A three-helix minibinder on a GrpB-domain surface, one design at a time

The surface covered by this binder is a shallow, mostly nonpolar patch where helices, strand edges and loops of the target meet. Proline, alanine and leucine side chains form its middle, a tryptophan lies to one side, and charged residues and exposed backbone line its rim. The target is a GrpB domain, a predicted nucleotidyltransferase of the UPF0157 family from Actinomycetes. The binder is a 73-residue minibinder that approaches with its first and third helices.

Target sequence: MTDRPAWATEPVEVLPADPEWQRLGEELCRTVQGTLARWLVAPVEHVGPTAVPGLAARPVLGLQAAVADLGCAPAAALALGDDRHLVPADLDARPWRRFLVHVVDDARAAHLHLLPAGSERWAEQLAFRDALRRDPDLVQRYAVLEQRLAAEHADDREAYTAGKEGFVSAVLGRPPTQSRPPSPPPDVRGRAGGAAAPPRR

Starting binder sequence: SRRERLLERLEEIIDYLKGEGLLTDEMSDMFNNFMQKISSDDDDDDDDIDDIKEEIIEFVTEMSKLSSRDQPQ

Predicted structure:
């Protein structure tokens, strides 16, 4: 139970907006783009709430990279370094991406989404980011939603993430969850009280 | 050493492939042969670390191609 790394079991904490997030995200995009150049089909993009000036957020930079083939993910993780953790597909449970967690000082510093070329999710993430960047009323409403979800689901990151889906769909003009496959819940077996087995996630 | 850390990282990647059910006997043999080749190199100069990292990346790239052919996109 206590054998899991601290970054895998972090509570959800939403912090006040920090202008350093945009600077750090831009810098990290350039670094990741340079390292992954052989696999990329588009520039690396800063996405998620830290990409929106003035928006309170979890202090985890969101990046997305478009690749020709998600099969590159193990080699990409190796190229990025030993502080990048490739999340097993059964724990991530999102076959349309590969997901890497950048860990600094035992905390999540960034998330990297590898997406296939032409992915609708690529365009949706940019459209959502750009909508928030141009509309302060949306920013305020999203911040209120995020703060409520963090208070309700501090120990349940997947519930926190799922709670945002309706807002994202509404901003993008999409029907709510009934027209998308739901994300499976993450594996929570890492809280088992048995022997000190390493967490799967 | 930096070499040891790279080899530990490679083993983590192999464990990832095993956990995904993507590690065939052929890939395991490739990994074992690669590890023997790398371990027998007596020239462990840090100036060569970028070459070793690239060799490991190329090896994992070739293994991942085998995994991709067996999985739907």
């Amino acid at each position: 139970m206590t054998d899991r790394p601290a970054w895998a079991t972090e509570p959800v904490e939403v912090l006040p907006a920090d202008p350093e997030w945009q600077r750090l995200g831009e810098e990290l995009c350039r670094t990741v783009q340079g390292t992954l150049a052989r696999w990329l089909v588009a520039p690396v993009e800063h996405v998620g709430p830290t990409a929106v000036p003035g928006l309170a957020a979890r202090p985890v930079l969101g990046l997305q990279a478009a690749v020709a083939d998600l099969g590159c993910a193990p080699a990409a993780a190796l190229a990025l370094g030993d502080d990048r953790h490739l999340v097993p597909a059964d724990l991530d449970a999102r076959p349309w991406r590969r997901f890497l967690v950048h860990v600094v000082d035992d905390a999540r510093a960034a998330h990297l989404h590898l997406l296939p070329a032409g992915s609708e999710r690529w365009a949706e993430q940019l459209a959502f980011r750009d909508a928030l960047r141009r509309d302060p009323d949306l920013v305020q409403r999203y911040a209120v939603l995020e703060q409520r979800l963090a208070a309700e689901h501090a120990d349940d990151r997947e519930a926190y993430t799922a709670g945002k889906e309706g807002f994202v769909s509404a901003v993008l003009g999409r029907p709510p969850t009934q027209s998308r496959p739901p994300s499976p819940p993450p594996d929570v077996r890492g809280r088992a009280g048995g022997a000190a087995a390493p967490p799967r996630r | 050493s930096r070499r040891e850390r790279l080899l530990e990282r490679l083993e983590e990647i192999i464990d990832y492939l095993k956990g995904e059910g993507l590690l065939t006997d052929e890939m395991s043999d490739m990994f074992n042969n690669f590890m023997q080749k790398i371990s027998s190199d007596d020239d462990d100069d840090d100036d060569d670390i970028d070459d070793i990292k690239e060799e490991i990346i190329e090896f994992v790239t070739e293994m991942s191609k085998l995994s991709s052919r067996d999985q739907p996109q």

The structures were computed, and the effect of each sequence change was inferred from how a structure prediction model scored the interface. Nothing was measured, so whether any of these designs binds is unknown.

In the starting model, the binder's Ile13, Tyr16, Ile56 and Val60 lay over the target's Pro74 and Leu78, with Tyr16 also reaching Leu86 and Pro88. Ile57 sat against Trp39 and Ala79. Around this nonpolar core, the binder's Arg5 formed a salt bridge with the target's Asp82, and Glu54 formed one with Arg38. The Arg9 side chain hydrogen-bonded to the backbone of Ala77, Gly81 and Arg84. Glu20 did the same with the backbone of Ala89, although its negative charge lay close to Asp90. Each design below was compared with the running best, which at first was this starting sequence.

The first design carried I13V/E20W, both in helix 1. The modelled interface stayed about level, and the starting sequence remained the running best. Val13 kept the contacts of Ile13 with Pro74 and Leu78. Trp20 gave up the hydrogen bond to the Ala89 backbone but lay against Ala89, Pro95 and Arg98. Perhaps the broad aromatic surface made up for the lost polar contact, though the two substitutions were not separated.

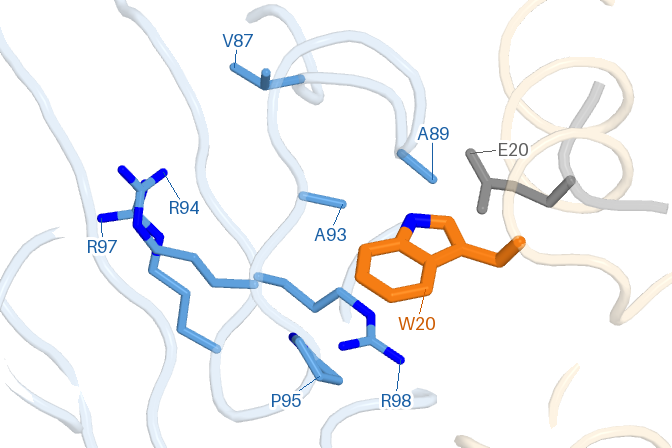
E20W in helix 1 of the binder (old side chain gray, new one orange), near Ala89, Pro95 and Arg98 of the target (blue). Dashes in these pictures mark polar contacts in a single prediction; the description keeps to bonds found in a majority of the models.

Next came L17M, a single substitution in helix 1. The modelled interface improved, and this design became the running best. Leu17 had only grazed the target's Pro74, whereas Met17 packed against it. The likely reason is that methionine is longer than leucine and still nonpolar. Elsewhere, the binder's Thr61 gained a hydrogen bond to Trp39, and Ser64 came to rest on Gly71.

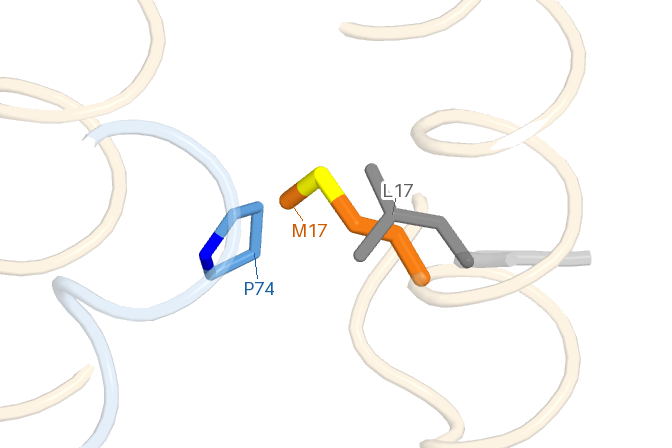
L17M in helix 1, beside Pro74 of the target.

The following design combined M17E in helix 1 with I56T in helix 3. The modelled interface deteriorated greatly, and the running best was kept. Glu17 lost the packing on Pro74, while Thr56 still touched Leu78, as Ile56 had. Thr61 also lost its hydrogen bond to Trp39. A charged group probably suits the nonpolar face of a proline poorly, but this pair alone could not show how much each substitution contributed.

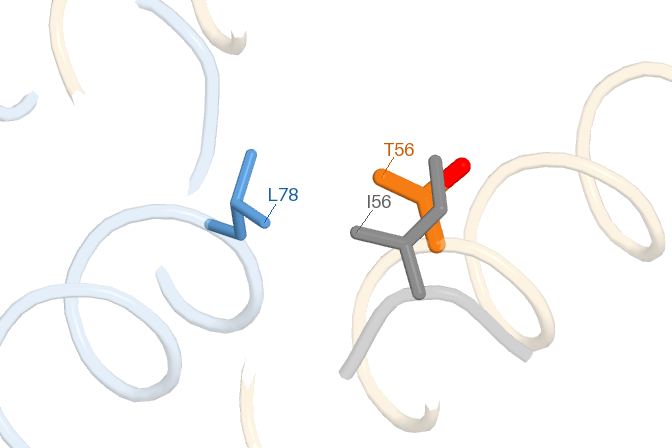
I56T in helix 3, beside Leu78 of the target.

Y16F/E20M/V60A changed two positions in helix 1 and one in helix 3. The modelled interface deteriorated, and the running best stood. In that running best, Tyr16 packed on Pro74, Leu86 and Pro88 and hydrogen-bonded to the target's Arg98. Phe16 kept the packing but could not make the hydrogen bond. Met20 lost the bond to the Ala89 backbone, and Ala60 touched Ala75 but no longer Pro74. Lost polar contacts and a smaller side chain at position 60 may each have mattered; the design does not tell them apart.

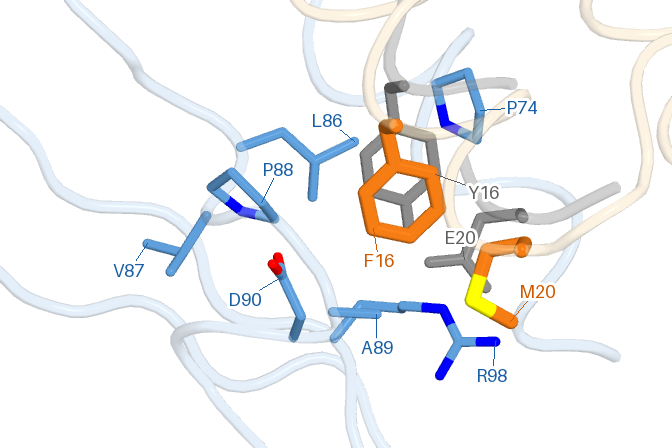
Y16F and E20M in helix 1, near Pro74, Leu86, Pro88, Ala89 and Arg98 of the target.

Y16R then tested the same helix 1 position alone. The modelled interface deteriorated, and the running best was unchanged. Arg16 merely brushed Pro88, losing the contacts Tyr16 had made with Pro74 and Leu86 as well as its hydrogen bond to Arg98. Neighboring Met17 also came away from Pro74, and Glu20 lost its bond to the Ala89 backbone. A plausible reading is that a charged, non-aromatic side chain is a poor replacement for tyrosine over this nonpolar patch.

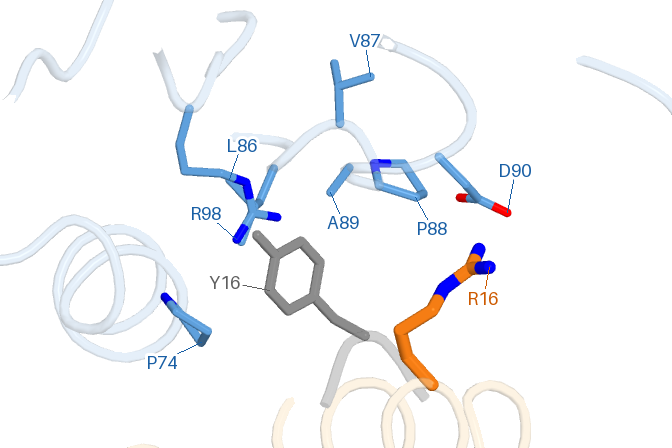
Y16R in helix 1, near Pro74, Leu86, Pro88 and Arg98 of the target.

M17Q returned to position 17 as a single substitution. The modelled interface deteriorated greatly, and Met17 was retained. Gln17 is similar in length to methionine, yet it hardly met Pro74. The contacts of Thr61 with Trp39 and of Ser64 with Gly71 disappeared too. This suggests that length alone is not enough here and that the side chain also needs to be nonpolar, which fits the earlier result with glutamate.

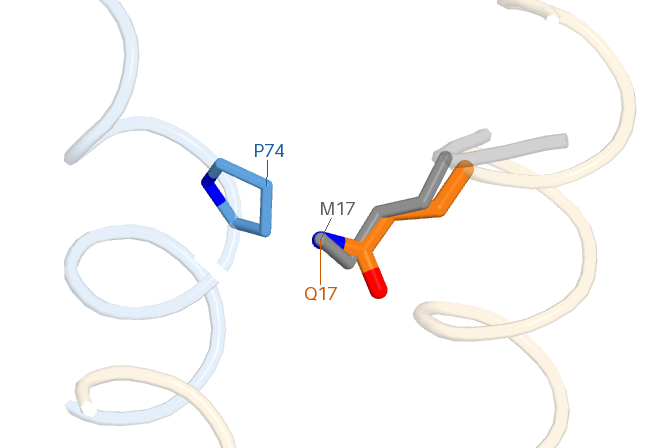
M17Q in helix 1, beside Pro74 of the target.

R5A/I13V/K53Y altered two residues of helix 1 and one of helix 3. The modelled interface deteriorated greatly, so the design was not carried forward. Ala5 could not form the salt bridge that Arg5 had made with Asp82. Tyr53 lost the lysine side chain's hydrogen bond to the Leu78 backbone and only skimmed Leu78 and Ala79. Val13 again held Pro74 and Leu78. Since I13V had been tolerated in an earlier pair, the loss more likely came from position 5, position 53 or both.

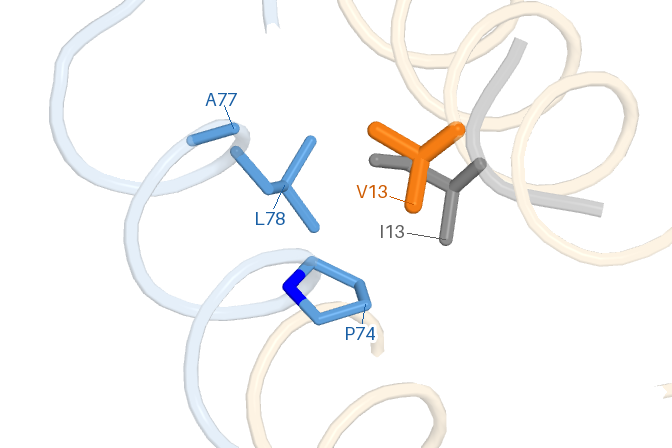
I13V in helix 1, near Pro74, Ala77 and Leu78 of the target.

T61V replaced a helix 3 threonine that packed on and hydrogen-bonded to the target's Trp39. The modelled interface was about the same, and the running best stayed in place. Val61 lost the hydrogen bond and made only loose contact with Arg38, Trp39 and Ala75. Meanwhile, Lys53 regained contact with Ala79, including a side-chain hydrogen bond to its backbone. The hydrogen bond to Trp39 therefore seems to have counted for little in the model.

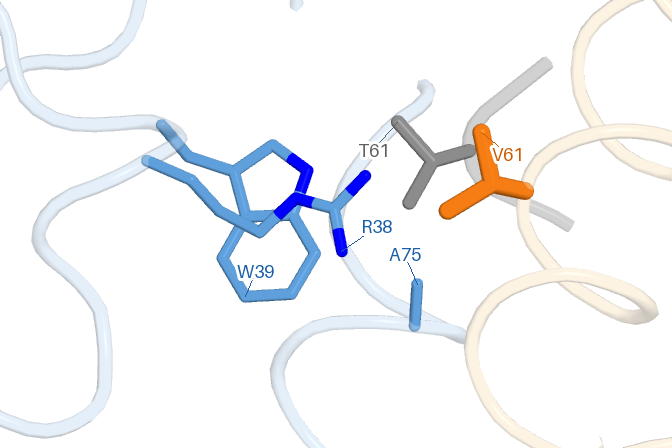
T61V in helix 3, near Arg38, Trp39 and Ala75 of the target.

V60L/Q71R paired a helix 3 position with one in the binder's C-terminal tail. The modelled interface improved, and the design became the running best. Leu60 kept the packing of Val60 on Pro74 and Ala75. Gln71 had made no lasting contact, but Arg71 formed a salt bridge with the target's Asp69. The attraction between opposite charges may have helped, as may the larger nonpolar side chain at position 60; the two were not tested separately.

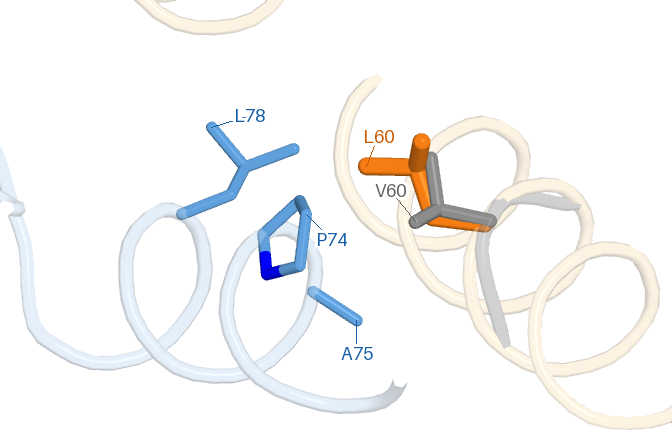
V60L in helix 3, near Pro74, Ala75 and Leu78 of the target.

R9H/G19Q/D43L, made on that new background, changed two helix 1 residues and one loop residue. The modelled interface improved again, and all three substitutions were carried forward. Arg9 had hydrogen-bonded to three backbone positions; His9 kept only the bond to the Gly81 backbone but packed on Leu78, Gly81 and Asp82. Gly19 had offered no side chain, whereas Gln19 packed on Pro88 and hydrogen-bonded to Asp90. Residue 43 touched nothing on the target before or after. The new contacts at position 19 are a reasonable explanation, but the credit cannot be divided.

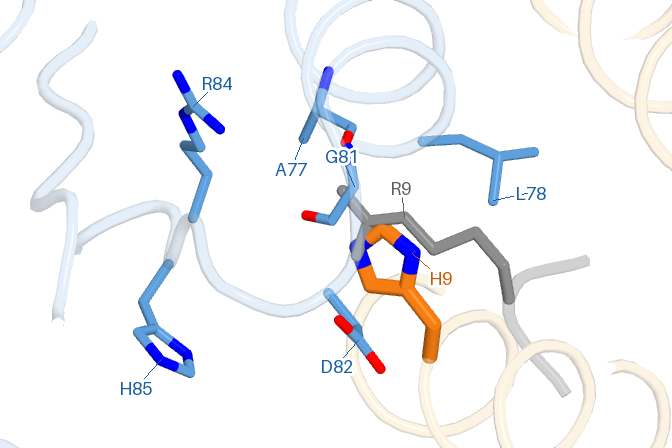
R9H in helix 1, near Leu78, Gly81, Asp82 and Arg84 of the target.

E4N/D70R changed the charge at two binder positions away from the target. The modelled interface was essentially unchanged, and the running best remained. Neither the old nor the new side chains made steady contact, which probably explains the small effect. Arg5 did gain some packing on Asp82.

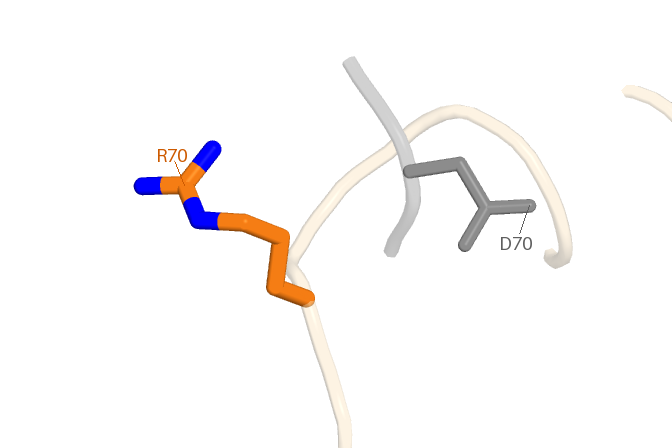
D70R in helix 3, with the old binder laid onto the new pose and no target residue close enough to be drawn.

T61A/S64G trimmed two helix 3 side chains. The modelled interface held level, and the running best was kept. Ala61 lost the hydrogen bond to Trp39 but still packed on it, and Gly64 hardly touched Gly71, where Ser64 had packed. Gln19 also lost its bond to Asp90, while Leu60 gained contact with Leu78. As with T61V, this suggests that the polar group at position 61 is dispensable in the model.

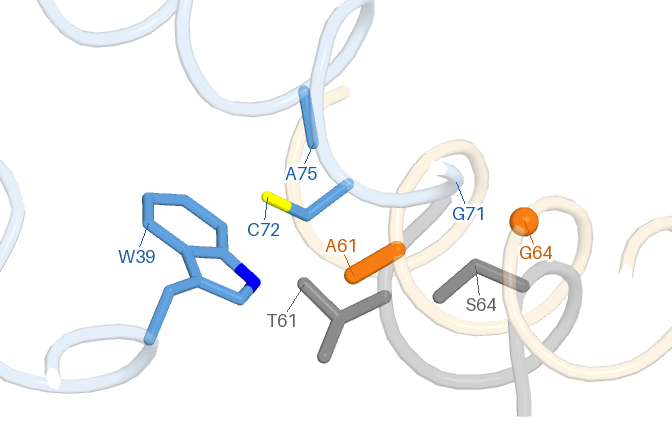
T61A and S64G in helix 3, near Trp39, Gly71 and Ala75 of the target.

R2K/I52L made two conservative exchanges, one in helix 1 and one in helix 3. The modelled interface barely changed, and the running best stayed. Neither position contacted the target in either version. Lysine keeps the positive charge of arginine, and leucine keeps the nonpolar character of isoleucine, so a small effect is unsurprising.

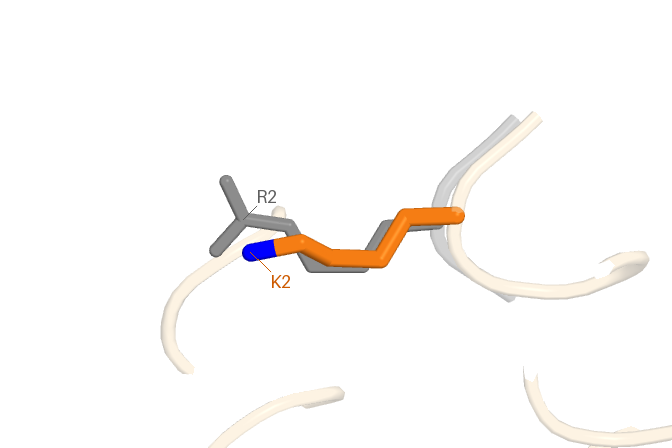
R2K in helix 1, with no target residue close enough to be drawn.

S64G/P72A revisited position 64 together with a proline in the C-terminal tail. The modelled interface was about as good as before, and the running best was not replaced. Gly64 again gave up the packing on Gly71, and Gln19 again lost its bond to Asp90. Residue 72 had no contact to lose. The serine side chain is small, so its removal may simply have cost little.

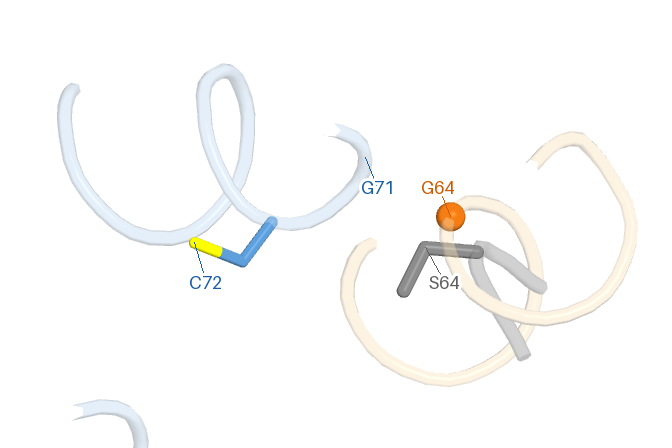
S64G in helix 3, near Gly71 and Cys72 of the target.

M63I/K65E/S68A changed three positions in helix 3. The modelled interface was much the same, and the running best stood. Residues 63 and 65 did not contact the target in either version. Ala68 lost the hydrogen bond of Ser68 to Asp69, and Thr61 lost its bond to Trp39. His9 gained a side-chain bond to the Arg84 backbone, which may have offset some of that loss.

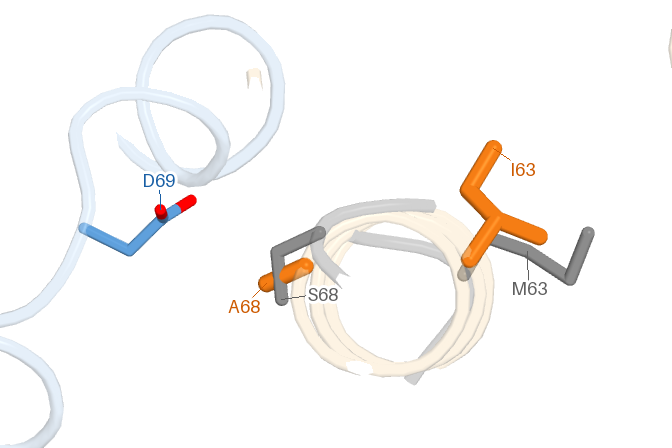
S68A and M63I in helix 3, near Asp69 of the target.

H9Y/E20M/S68K placed two substitutions in helix 1 and one in helix 3. The modelled interface stayed roughly level, and the running best was retained. Tyr9 made more contacts than His9, with side-chain hydrogen bonds to the backbone of Ala77, Gly81 and Arg84. Met20 kept the packing on Pro88 and Ala89 but lost the bond to the Ala89 backbone. Lys68 lost the hydrogen bond to Asp69. These gains and losses may have roughly cancelled.

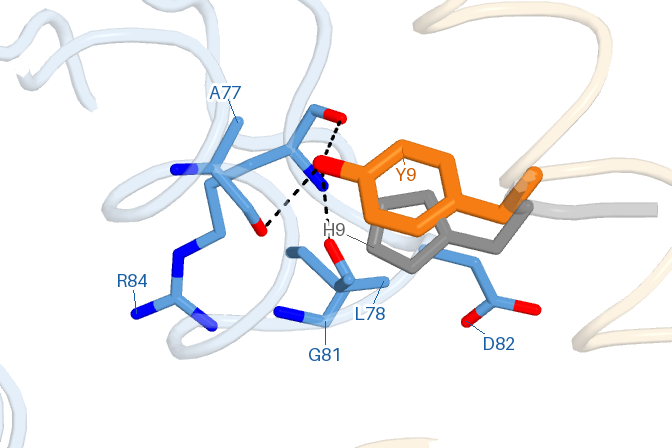
H9Y in helix 1, near Ala77, Leu78, Gly81, Asp82 and Arg84 of the target.

I49V shortened a nonpolar side chain at the start of helix 3. The modelled interface deteriorated, and Ile49 was kept. Neither residue touched the target. Leu6 and Lys53 gained contacts, and Thr61 lost its bond to Trp39, a loss tolerated in other designs. The contacts do not explain this result.

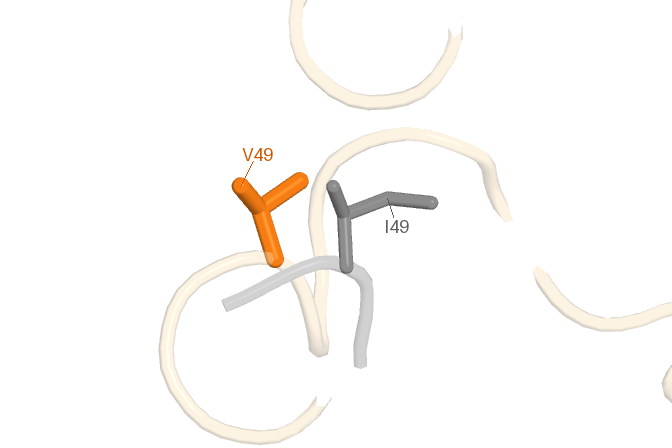
I49V in helix 3, with no target residue close enough to be drawn.

K53P introduced a proline into helix 3, where Lys53 had packed on the target's Leu78. The modelled interface deteriorated greatly, and the running best was unchanged. The model no longer placed the binder with any confidence, so its contacts cannot be read. Proline lacks the backbone hydrogen that helices use for their internal bonding, so a disturbed helix is the likely cause.

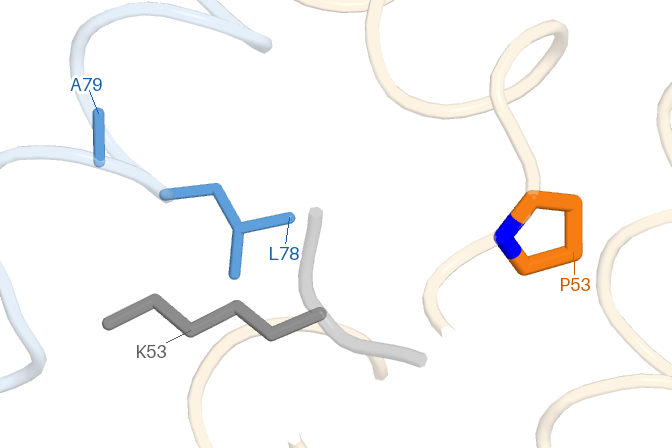
K53P in helix 3, with the variant laid onto the earlier design's pose near Leu78 and Ala79 of the target.

The best design overall was therefore the one that combined L17M, V60L/Q71R and R9H/G19Q/D43L. Its modelled interface was greatly improved over that of the starting sequence.

Final binder sequence: SRRERLLEHLEEIIDYMKQEGLLTDEMSDMFNNFMQKISSDDLDDDDDIDDIKEEIIEFLTEMSKLSSRDRPQ

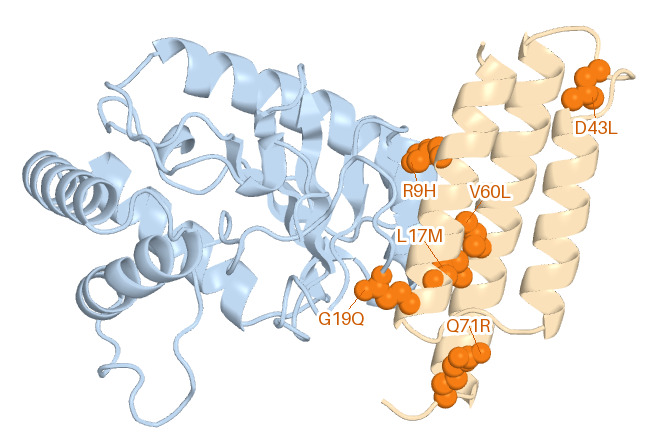
The whole final complex, with the target in pale blue, the binder in pale orange and the side chains that differ from the start as orange spheres.

What this target wants, as far as the predictions show, is a nonpolar core with well-placed polar contacts around it. The clearest case is position 17, where they favor a long, nonpolar methionine against Pro74 and disfavor glutamine; glutamate also fared badly, though alongside another substitution. Position 16 favors tyrosine over Pro74, Leu86 and Pro88. Arginine was worse there, and phenylalanine remains unresolved because it was tried only in a group. Position 60 appears to suit a bulky nonpolar residue such as leucine, again with evidence only from combinations. Valine can stand in for isoleucine at position 13.

Around the rim, the predictions support keeping Arg5 opposite Asp82, Gln19 near Pro88 and Asp90, and Arg71 opposite Asp69, although none of these was tested alone. Position 9 accepted histidine or tyrosine, and position 20 tolerated tryptophan or methionine in some combinations. The polar groups at positions 61, 64 and 68 look dispensable. Proline should be avoided at position 53 in helix 3, and a residue far from the target, such as Ile49, should not be assumed free to change.